Substitutions in an antibody against a bacterial nucleotidyl transferase domain

The target is a bacterial protein containing a polymerase nucleotidyl transferase domain. The site spans a helix, a neighbouring strand and nearby loops, and mixes hydrophobic side chains with acidic ones.

Target sequence: MEKARIELPKDKIADFCKKWKVQEFALFGSVLRDDFMPESDVDVLVDFEPDARRSLLDIGTMVDDLQKIFGREVDLLTRKAVEQSRNYIRRKEILSSIEVVYVA

Starting antibody Fv: VH: DVQLKQSGPGLVQPSQSLSITCTVSGFSLTDYIVHWVRQSPGKGLEWLGVIRTGGSTRYNAAFISRLTISKDNSKSQVFFKMNSLQANDTGIYYCGRQNEHIAMDYWGQGTSVTVSS VL: DIQMTQTTSSLSASLGDRVTISCRASQDVYIYLNWYQQKPDGTVKLLIYYAIRLESGVPSRFSGSGSGTDYSLTISNLEQEDIATYFCQQRLGSQRTFGGGTKLEIK

The two are predicted to dock like this:
């Protein structure tokens, strides 16, 4: 059962994941909750294929791509960055409350 | 060329309201989000709020009880109103456009506001 | 709320120097950090977005670095026009917050 509070452009998401070698694409945050508003940001968590390497410049370009896909502000986090975060409360909150939209 | 031009009073008495109009040119308010930021001696730069392309707003929690942001797309104007001003509201108030990278790429010239004690 | 701290409020340097301005976030802000320049006349310009991306028209002597909670703006080969106050700003949370600013002066 899909929890997202927006209609998902699944074909565009799949194309994005193929382009960037994303093996898992998930939503988190307010888009999955009742407090989501029509112009709210969309929070996205991605996990890369094992052999993919991504620079900070790549991540910025990925954010630009996603904002075109969703037509709104997107906060993109990578699983690696979340798992390396010193904010343990937020790390747990994100990782325990996701909706997977795409799996390679 | 993108411009944000601000107008409004420079001197306000305590407990009165501040109104600033930000008139934009070179872009449409239906395409770009506008933020308000102020600069004060005590708190530096503070984000006050935003009005989005569809008209929804979000405010800094410290100001939500006395701040209203609105706009008129056809006039290319964004309106800022803050009630119950006190001396510590003295500062420079800016409007600014958010670009596609979620940063304020163009700022208004600023409106200097003095709240007399 | 995410607090942004610039512990150095004022900095003096000579023309041609390499200057680094630091910014610390109270929690991870990832790439969602901007740098702004405020000239003495009050004019504000965007310098850096996504922590490291140089805004169009900004001289290449400016660069951004950092991740997590620690970020830096570097100005190589300092010029007279770089006299300004520099602010970091996070845009990860629903609230935007700025650092306290670092005023750069040429000695």
């Amino acid at each position: 059962m899909e929890k997202a509070r927006i209609e998902l452009p699944k074909d565009k998401i799949a194309d994005f994941c193929k382009k960037w070698k994303v093996q898992e694409f998930a939503l988190f945050g307010s888009v999955l909750r009742d407090d989501f508003m029509p112009e709210s940001d969309v929070d996205v968590l991605v996990d890369f294929e094992p052999d993919a390497r991504r620079s900070l410049l790549d991540i910025g370009t990925m954010v630009d791509d996603l904002q075109k896909i969703f037509g709104r502000e997107v906060d993109l986090l990578t699983r690696k960055a979340v798992e390396q975060s010193r904010n343990y409360i937020r790390r747990k909150e994100i990782l325990s409350s996701i909706e997977v939209v795409y799996v390679a | 060329d993108v411009q944000l031009k601000q107008s409004g009073p420079g001197l306000v008495q305590p407990s009165q309201s501040l109104s600033i109009t930000c008139t934009v040119s070179g872009f449409s308010l239906t395409d770009y989000i506008v933020h308000w930021v102020r600069q004060s001696p005590g708190k530096g730069l503070e984000w006050l709020g935003v009005i989005r392309t569809g008209g929804s707003t979000r405010y800094n929690a410290a100001f939500i009880s006395r701040l209203t942001i609105s706009k008129d797309n056809s006039k290319s104007q964004v309106f800022f109103k803050m009630n119950s001003l006190q001396a510590n509201d003295t500062g420079i108030y800016y409007c600014g456009r958010q670009n596609e990278h979620i940063a304020m790429d163009y700022w208004g010239q600023g409106t200097s506001v003095t709240v007399s004690s | 709320d995410i607090q942004m701290t610039q512990t150095t409020s004022s900095l003096s340097a000579s023309l041609g120097d390499r200057v680094t301005i630091s910014c610390r976030a109270s929690q991870d802000v990832y790439i969602y950090l901007n740098w702004y320049q405020q000239k003495p006349d009050g004019t504000v310009k965007l310098l850096i977005y996504y922590a490291i991306r140089l805004e169009s028209g900004v001289p290449s002597r400016f660069s951004g670095s950092g991740s997590g909670t620690d970020y830096s703006l570097t100005i190589s080969n300092l010029e007279q026009e770089d006299i300004a106050t520099y602010f970091c700003q996070q845009r990860l949370g629903s609230q935007r917050t700025f650092g306290g600013g670092t005023k750069l002066e040429i000695k």

Residues are numbered sequentially along each chain, not by an antibody scheme. All structures and effects described here are model predictions, and none has been checked by experiment.

At the start, the light chain covers the target's helix from L56 to D64, its strand around D75 and L77, and residues beyond such as A81. The heavy chain meets target E39, D64, Q67 and E73. Each round modifies the best design so far, called the incumbent.

The first round makes light-chain L92F in CDR-L3, where the leucine only grazes target D75 and R90. The substitution is predicted to be beneficial and is carried forward. Phenylalanine packs against target L77 and R90, so its larger, flat side chain probably fills space that leucine leaves open.

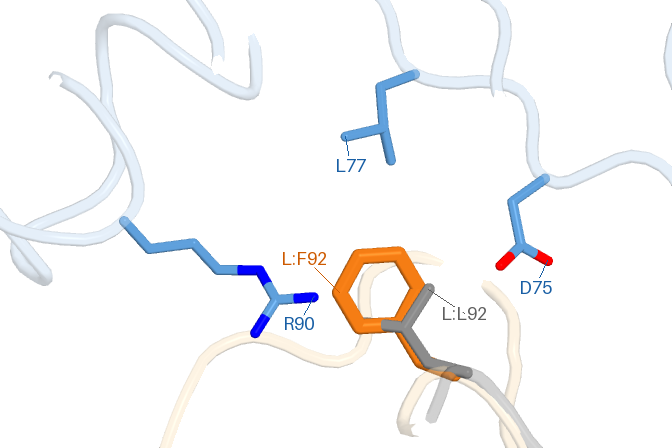
Light-chain L92F beside target D75, L77 and R90, with the old side chain in gray, the new one in orange and target residues in blue. Only one of the repeated predictions is pictured each time, with dashes for its possible hydrogen bonds; the description keeps to bonds found in a majority of the models.

Light-chain Y30L replaces a CDR-L1 tyrosine that rests on target L77 and A81. Binding is predicted to diminish sharply, and the tyrosine stays. Leucine merely brushes target L76 and L77, although light-chain I31 gains contact with target L56. The shorter side chain seems unable to cover the patch beneath the ring.

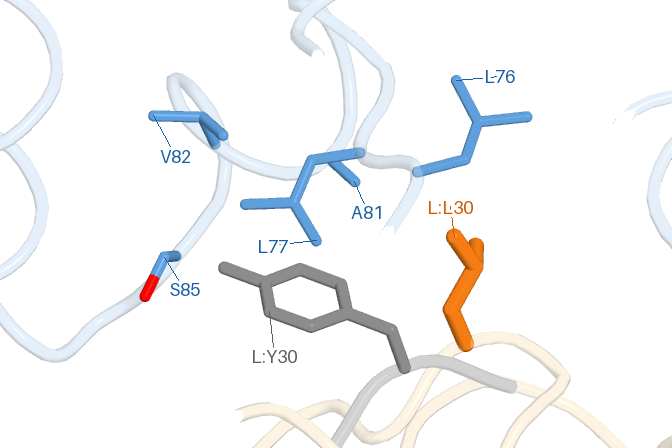
Light-chain Y30L with target L76, L77, A81, V82 and S85.

Next, light-chain F92W enlarges the ring that lies on target L77 and R90. This is predicted to be strongly deleterious and is dropped. Tryptophan packs on target D75 and L77 instead. The indole may be too bulky to settle well, though the contacts alone do not explain so large a penalty.

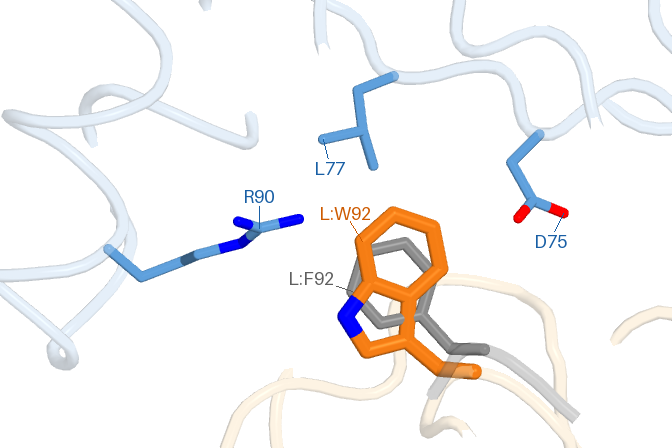
Light-chain F92W with target D75, L77 and R90.

Light-chain F92E puts an acid in place of the same phenylalanine, over target L77 and R90. It is predicted to diminish binding greatly, so F92 remains. The variant has no reliable modelled pose. A carboxylate would cover the leucine poorly and could repel nearby target D75, outweighing any attraction to R90.

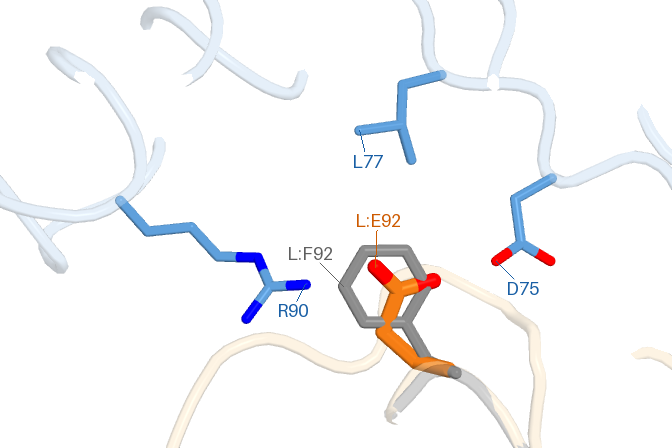
Light-chain F92E, overlaid on the incumbent's pose, with target D75, L77 and R90.

In CDR-H2, heavy-chain G54M adds a side chain to a glycine whose backbone hydrogen-bonds to target E39. The predicted effect is deleterious, and glycine is kept. Methionine preserves that bond and packs on E39, while heavy-chain T53 gains a hydrogen bond to the same glutamate. These added contacts leave the decline unexplained.

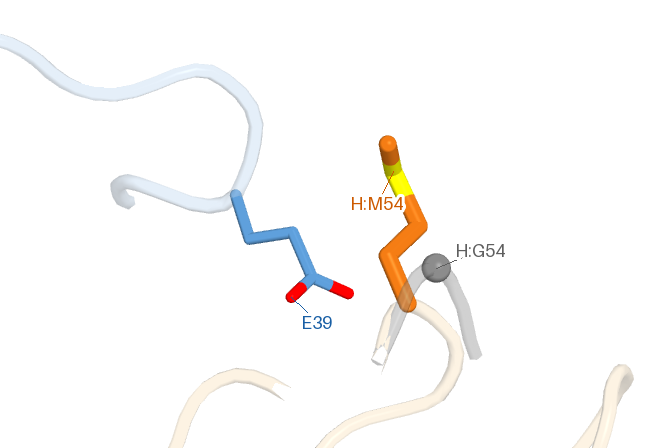
Heavy-chain G54M with target E39.

Heavy-chain I102M alters a CDR-H3 isoleucine packed against target Q67 and E73. It is predicted to boost binding and joins the incumbent. Methionine touches the same residues, and light-chain R91 gains salt bridges to target D41 and E73. An unbranched side chain may give that arginine more room to reach the acids.

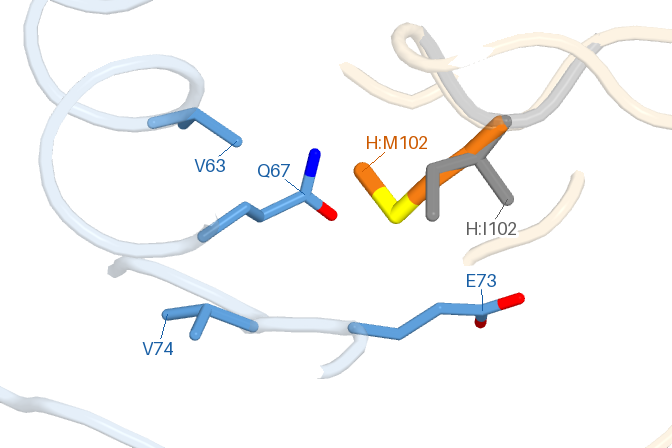
Heavy-chain I102M with target V63, Q67, E73 and V74.

Light-chain Y32L replaces a tyrosine that packs on target V63 and D75 and hydrogen-bonds to the backbone of L76. The prediction is strongly deleterious, and the substitution is discarded. No dependable pose emerges. Leucine lacks both the ring and the hydroxyl, and either loss could matter.

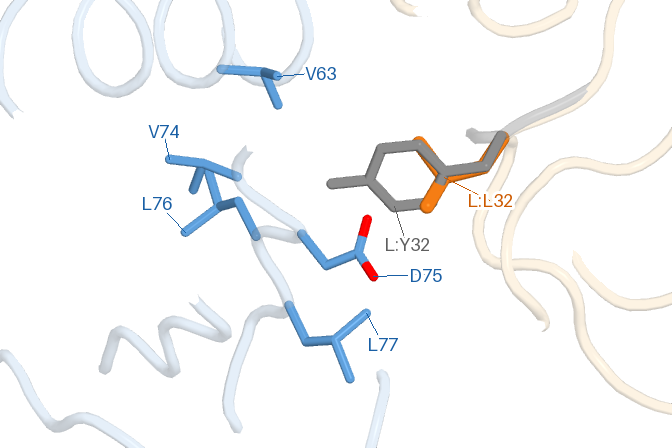
Light-chain Y32L, overlaid on the incumbent's pose, with target V63, V74, D75, L76 and L77.

Light-chain Y30F removes just the hydroxyl from the tyrosine on target L77 and A81. This is predicted to be neutral, leaving the incumbent unchanged. Phenylalanine retains that packing and reaches target V82, while light-chain D28 loses its hydrogen bond to target S85. Set beside Y30L, this suggests that the ring matters more than the hydroxyl.

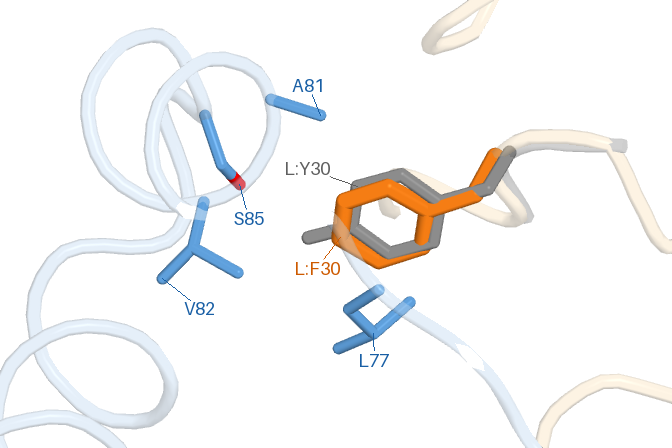
Light-chain Y30F with target L77, A81, V82 and S85.

Light-chain Y30F+R91S changes both the tyrosine on target L77 and A81 and the arginine that forms salt bridges with target D41, E73 and D75. Together they are predicted to diminish binding severely, and neither is kept. The complex cannot be modelled with confidence. Since Y30F alone is neutral on this incumbent, R91S is the likely cause: serine has neither the reach nor the charge to pair with the acidic cluster.

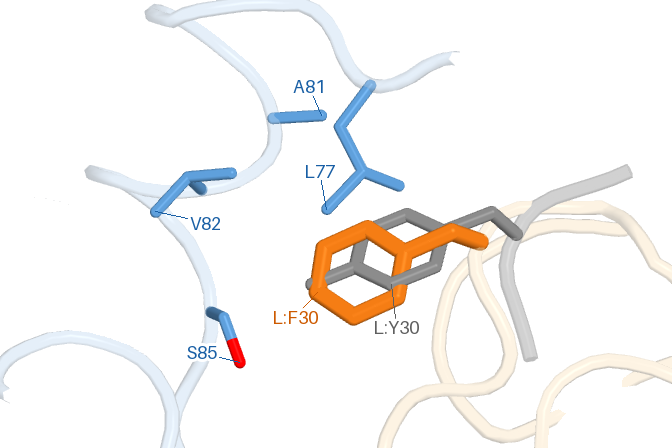
Light-chain Y30F, from the Y30F+R91S variant, with target L77, A81, V82 and S85.

In CDR-L2, light-chain I52R exchanges an isoleucine that sits against target L56 and L57. A steep fall in binding is predicted, so isoleucine stays. The variant's placement is uncertain, but a long, charged side chain is plausibly a poor partner for these leucines.

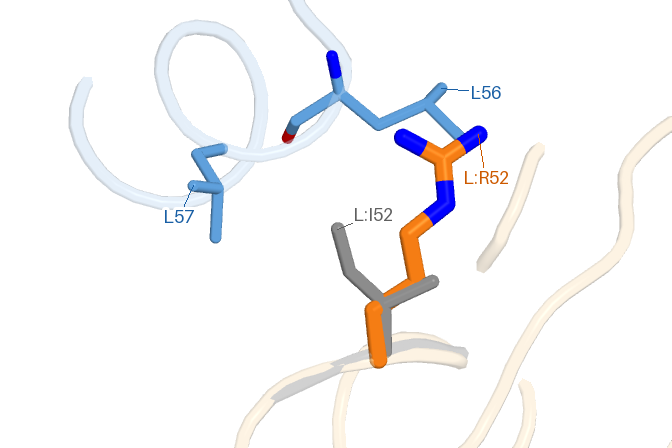
Light-chain I52R, overlaid on the incumbent's pose, with target L56 and L57.

Heavy-chain T53V+M102S changes a threonine in faint contact with target E39 and the methionine packed on target Q67 and E73. The pair is predicted to be beneficial, and both enter the incumbent. V53 still only skims E39, whereas S102 hydrogen-bonds to Q67 and E73 and packs on E73. Light-chain R91 gives up its salt bridge to target D41 but gains packing on E73 and a hydrogen bond to the V74 backbone, and light-chain F92 now lies against target D75. A small hydroxyl side chain seems suited to this polar spot, but neither substitution is tried alone, so the credit cannot be divided.

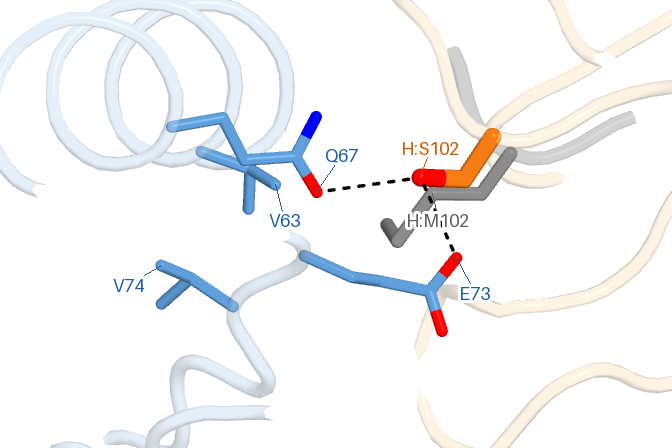
Heavy-chain M102S, from the T53V+M102S variant, with target V63, Q67, E73 and V74.

Heavy-chain S102K puts lysine in place of the serine bonded to target Q67 and E73. It is predicted to be highly deleterious and is set aside. No trustworthy pose is found. Despite the acids nearby, another long cation may crowd or repel light-chain R91 and R96, which already pair with E73.

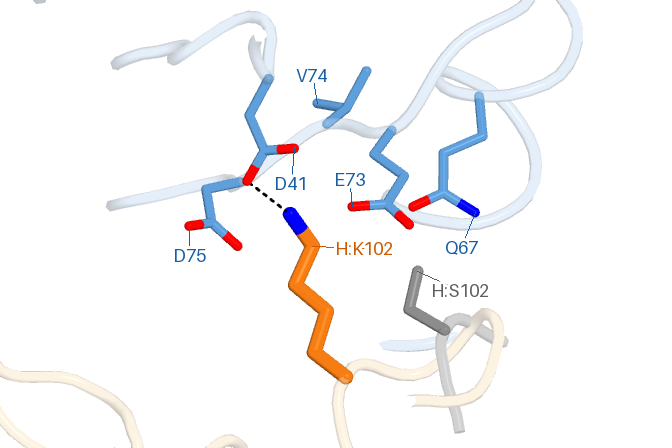
Heavy-chain S102K with target D41, Q67, E73, V74 and D75.

Light-chain Y30F is tried on the updated incumbent, whose tyrosine still lies on target L77 and A81. Predicted binding is essentially unchanged, and tyrosine is retained. Phenylalanine makes the same contacts, and light-chain D28 gains a backbone hydrogen bond to target R90. The hydroxyl again appears dispensable.

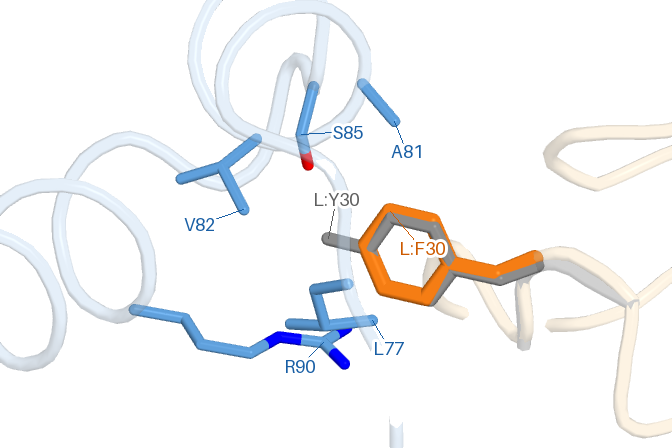
Light-chain Y30F with target L77, A81, V82, S85 and R90.

Light-chain Y30R swaps that ring on target L77 and A81 for a charged side chain. The substitution is predicted to diminish binding markedly and is not adopted. Arginine packs only on L77, and light-chain Y32 and F92 both lose their packing on target D75. A new salt bridge from heavy-chain R58 to target D41 apparently cannot compensate. As with leucine, contact with A81 disappears along with the ring.

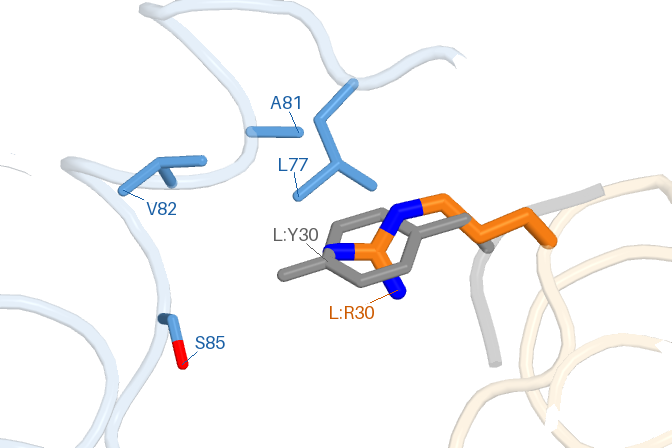
Light-chain Y30R with target L77, A81, V82 and S85.

Heavy-chain E100P changes a CDR-H3 glutamate that hydrogen-bonds to target Q67 through its backbone. The predicted effect is neutral, so the incumbent stands. Proline keeps the bond, which suggests that the glutamate side chain contributes little.

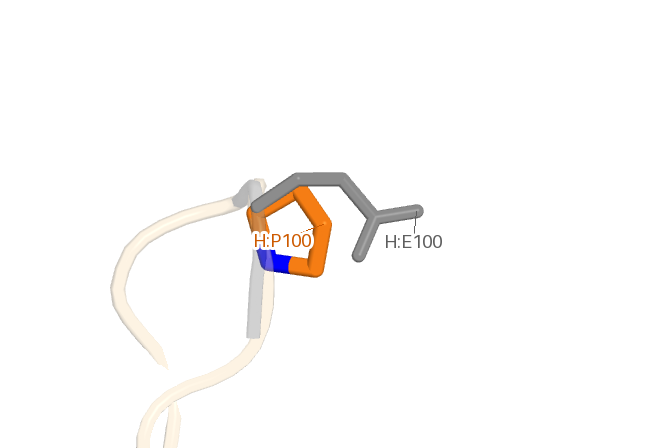
Heavy-chain E100P, with no target residue near enough to be drawn.

Heavy-chain G54L revisits the glycine whose backbone bonds to target E39. It is predicted to make little difference and is not carried forward. Leucine keeps the bond and packs on E39. Methionine does likewise, on an earlier incumbent, so extra packing here seems to offer no advantage, and the contacts do not show why the two fare differently.

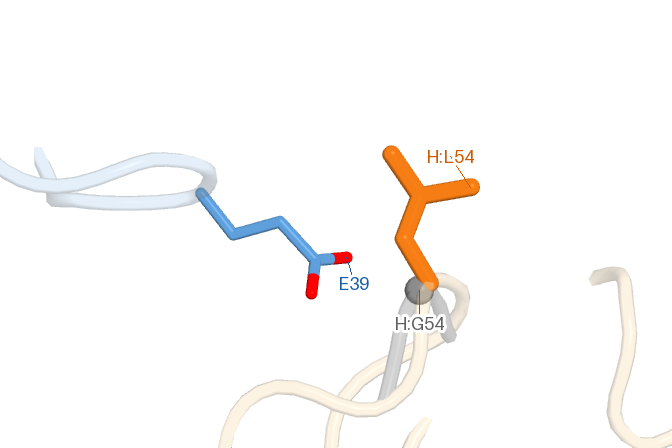
Heavy-chain G54L with target E39.

The best design overall carries light-chain L92F and heavy-chain T53V+I102S. It is predicted to bind far better than the starting antibody, with a confidently modelled interface.

Final sequence: VH: DVQLKQSGPGLVQPSQSLSITCTVSGFSLTDYIVHWVRQSPGKGLEWLGVIRVGGSTRYNAAFISRLTISKDNSKSQVFFKMNSLQANDTGIYYCGRQNEHSAMDYWGQGTSVTVSS VL: DIQMTQTTSSLSASLGDRVTISCRASQDVYIYLNWYQQKPDGTVKLLIYYAIRLESGVPSRFSGSGSGTDYSLTISNLEQEDIATYFCQQRFGSQRTFGGGTKLEIK

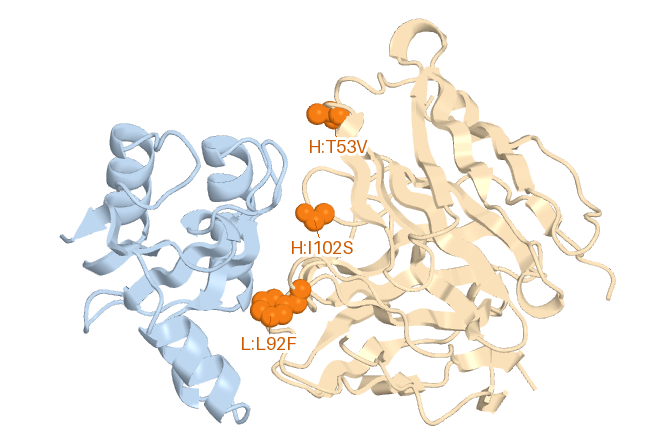
The final complex, with the target in pale blue, the antibody in pale orange and side chains that differ from the start as orange spheres.

Against this target, the predictions favor aromatic cover around L77 and arginine at the acidic strand. Light-chain position 30 calls for tyrosine or phenylalanine over target L77 and A81, position 92 for phenylalanine, and position 32 for tyrosine against target V63, D75 and L76. Light-chain I52 suits target L56 and L57, while light-chain R91 pairs with target E73 and D75. Beside target Q67 and E73, the favored heavy-chain residue is S102, tried together with V53. Heavy-chain positions 54 and 100 bind through their backbones in the models and gain nothing from the side chains tried. Light-chain Y50, R53 and R96 also contact the target but are never varied.

The predictions argue against leucine in place of light-chain Y30 or Y32, serine in place of light-chain R91, tryptophan at light-chain 92 and methionine at heavy-chain 54. They also disfavor charge at light-chain 30, 52 and 92, and lysine at heavy-chain 102, even with an opposite charge close by.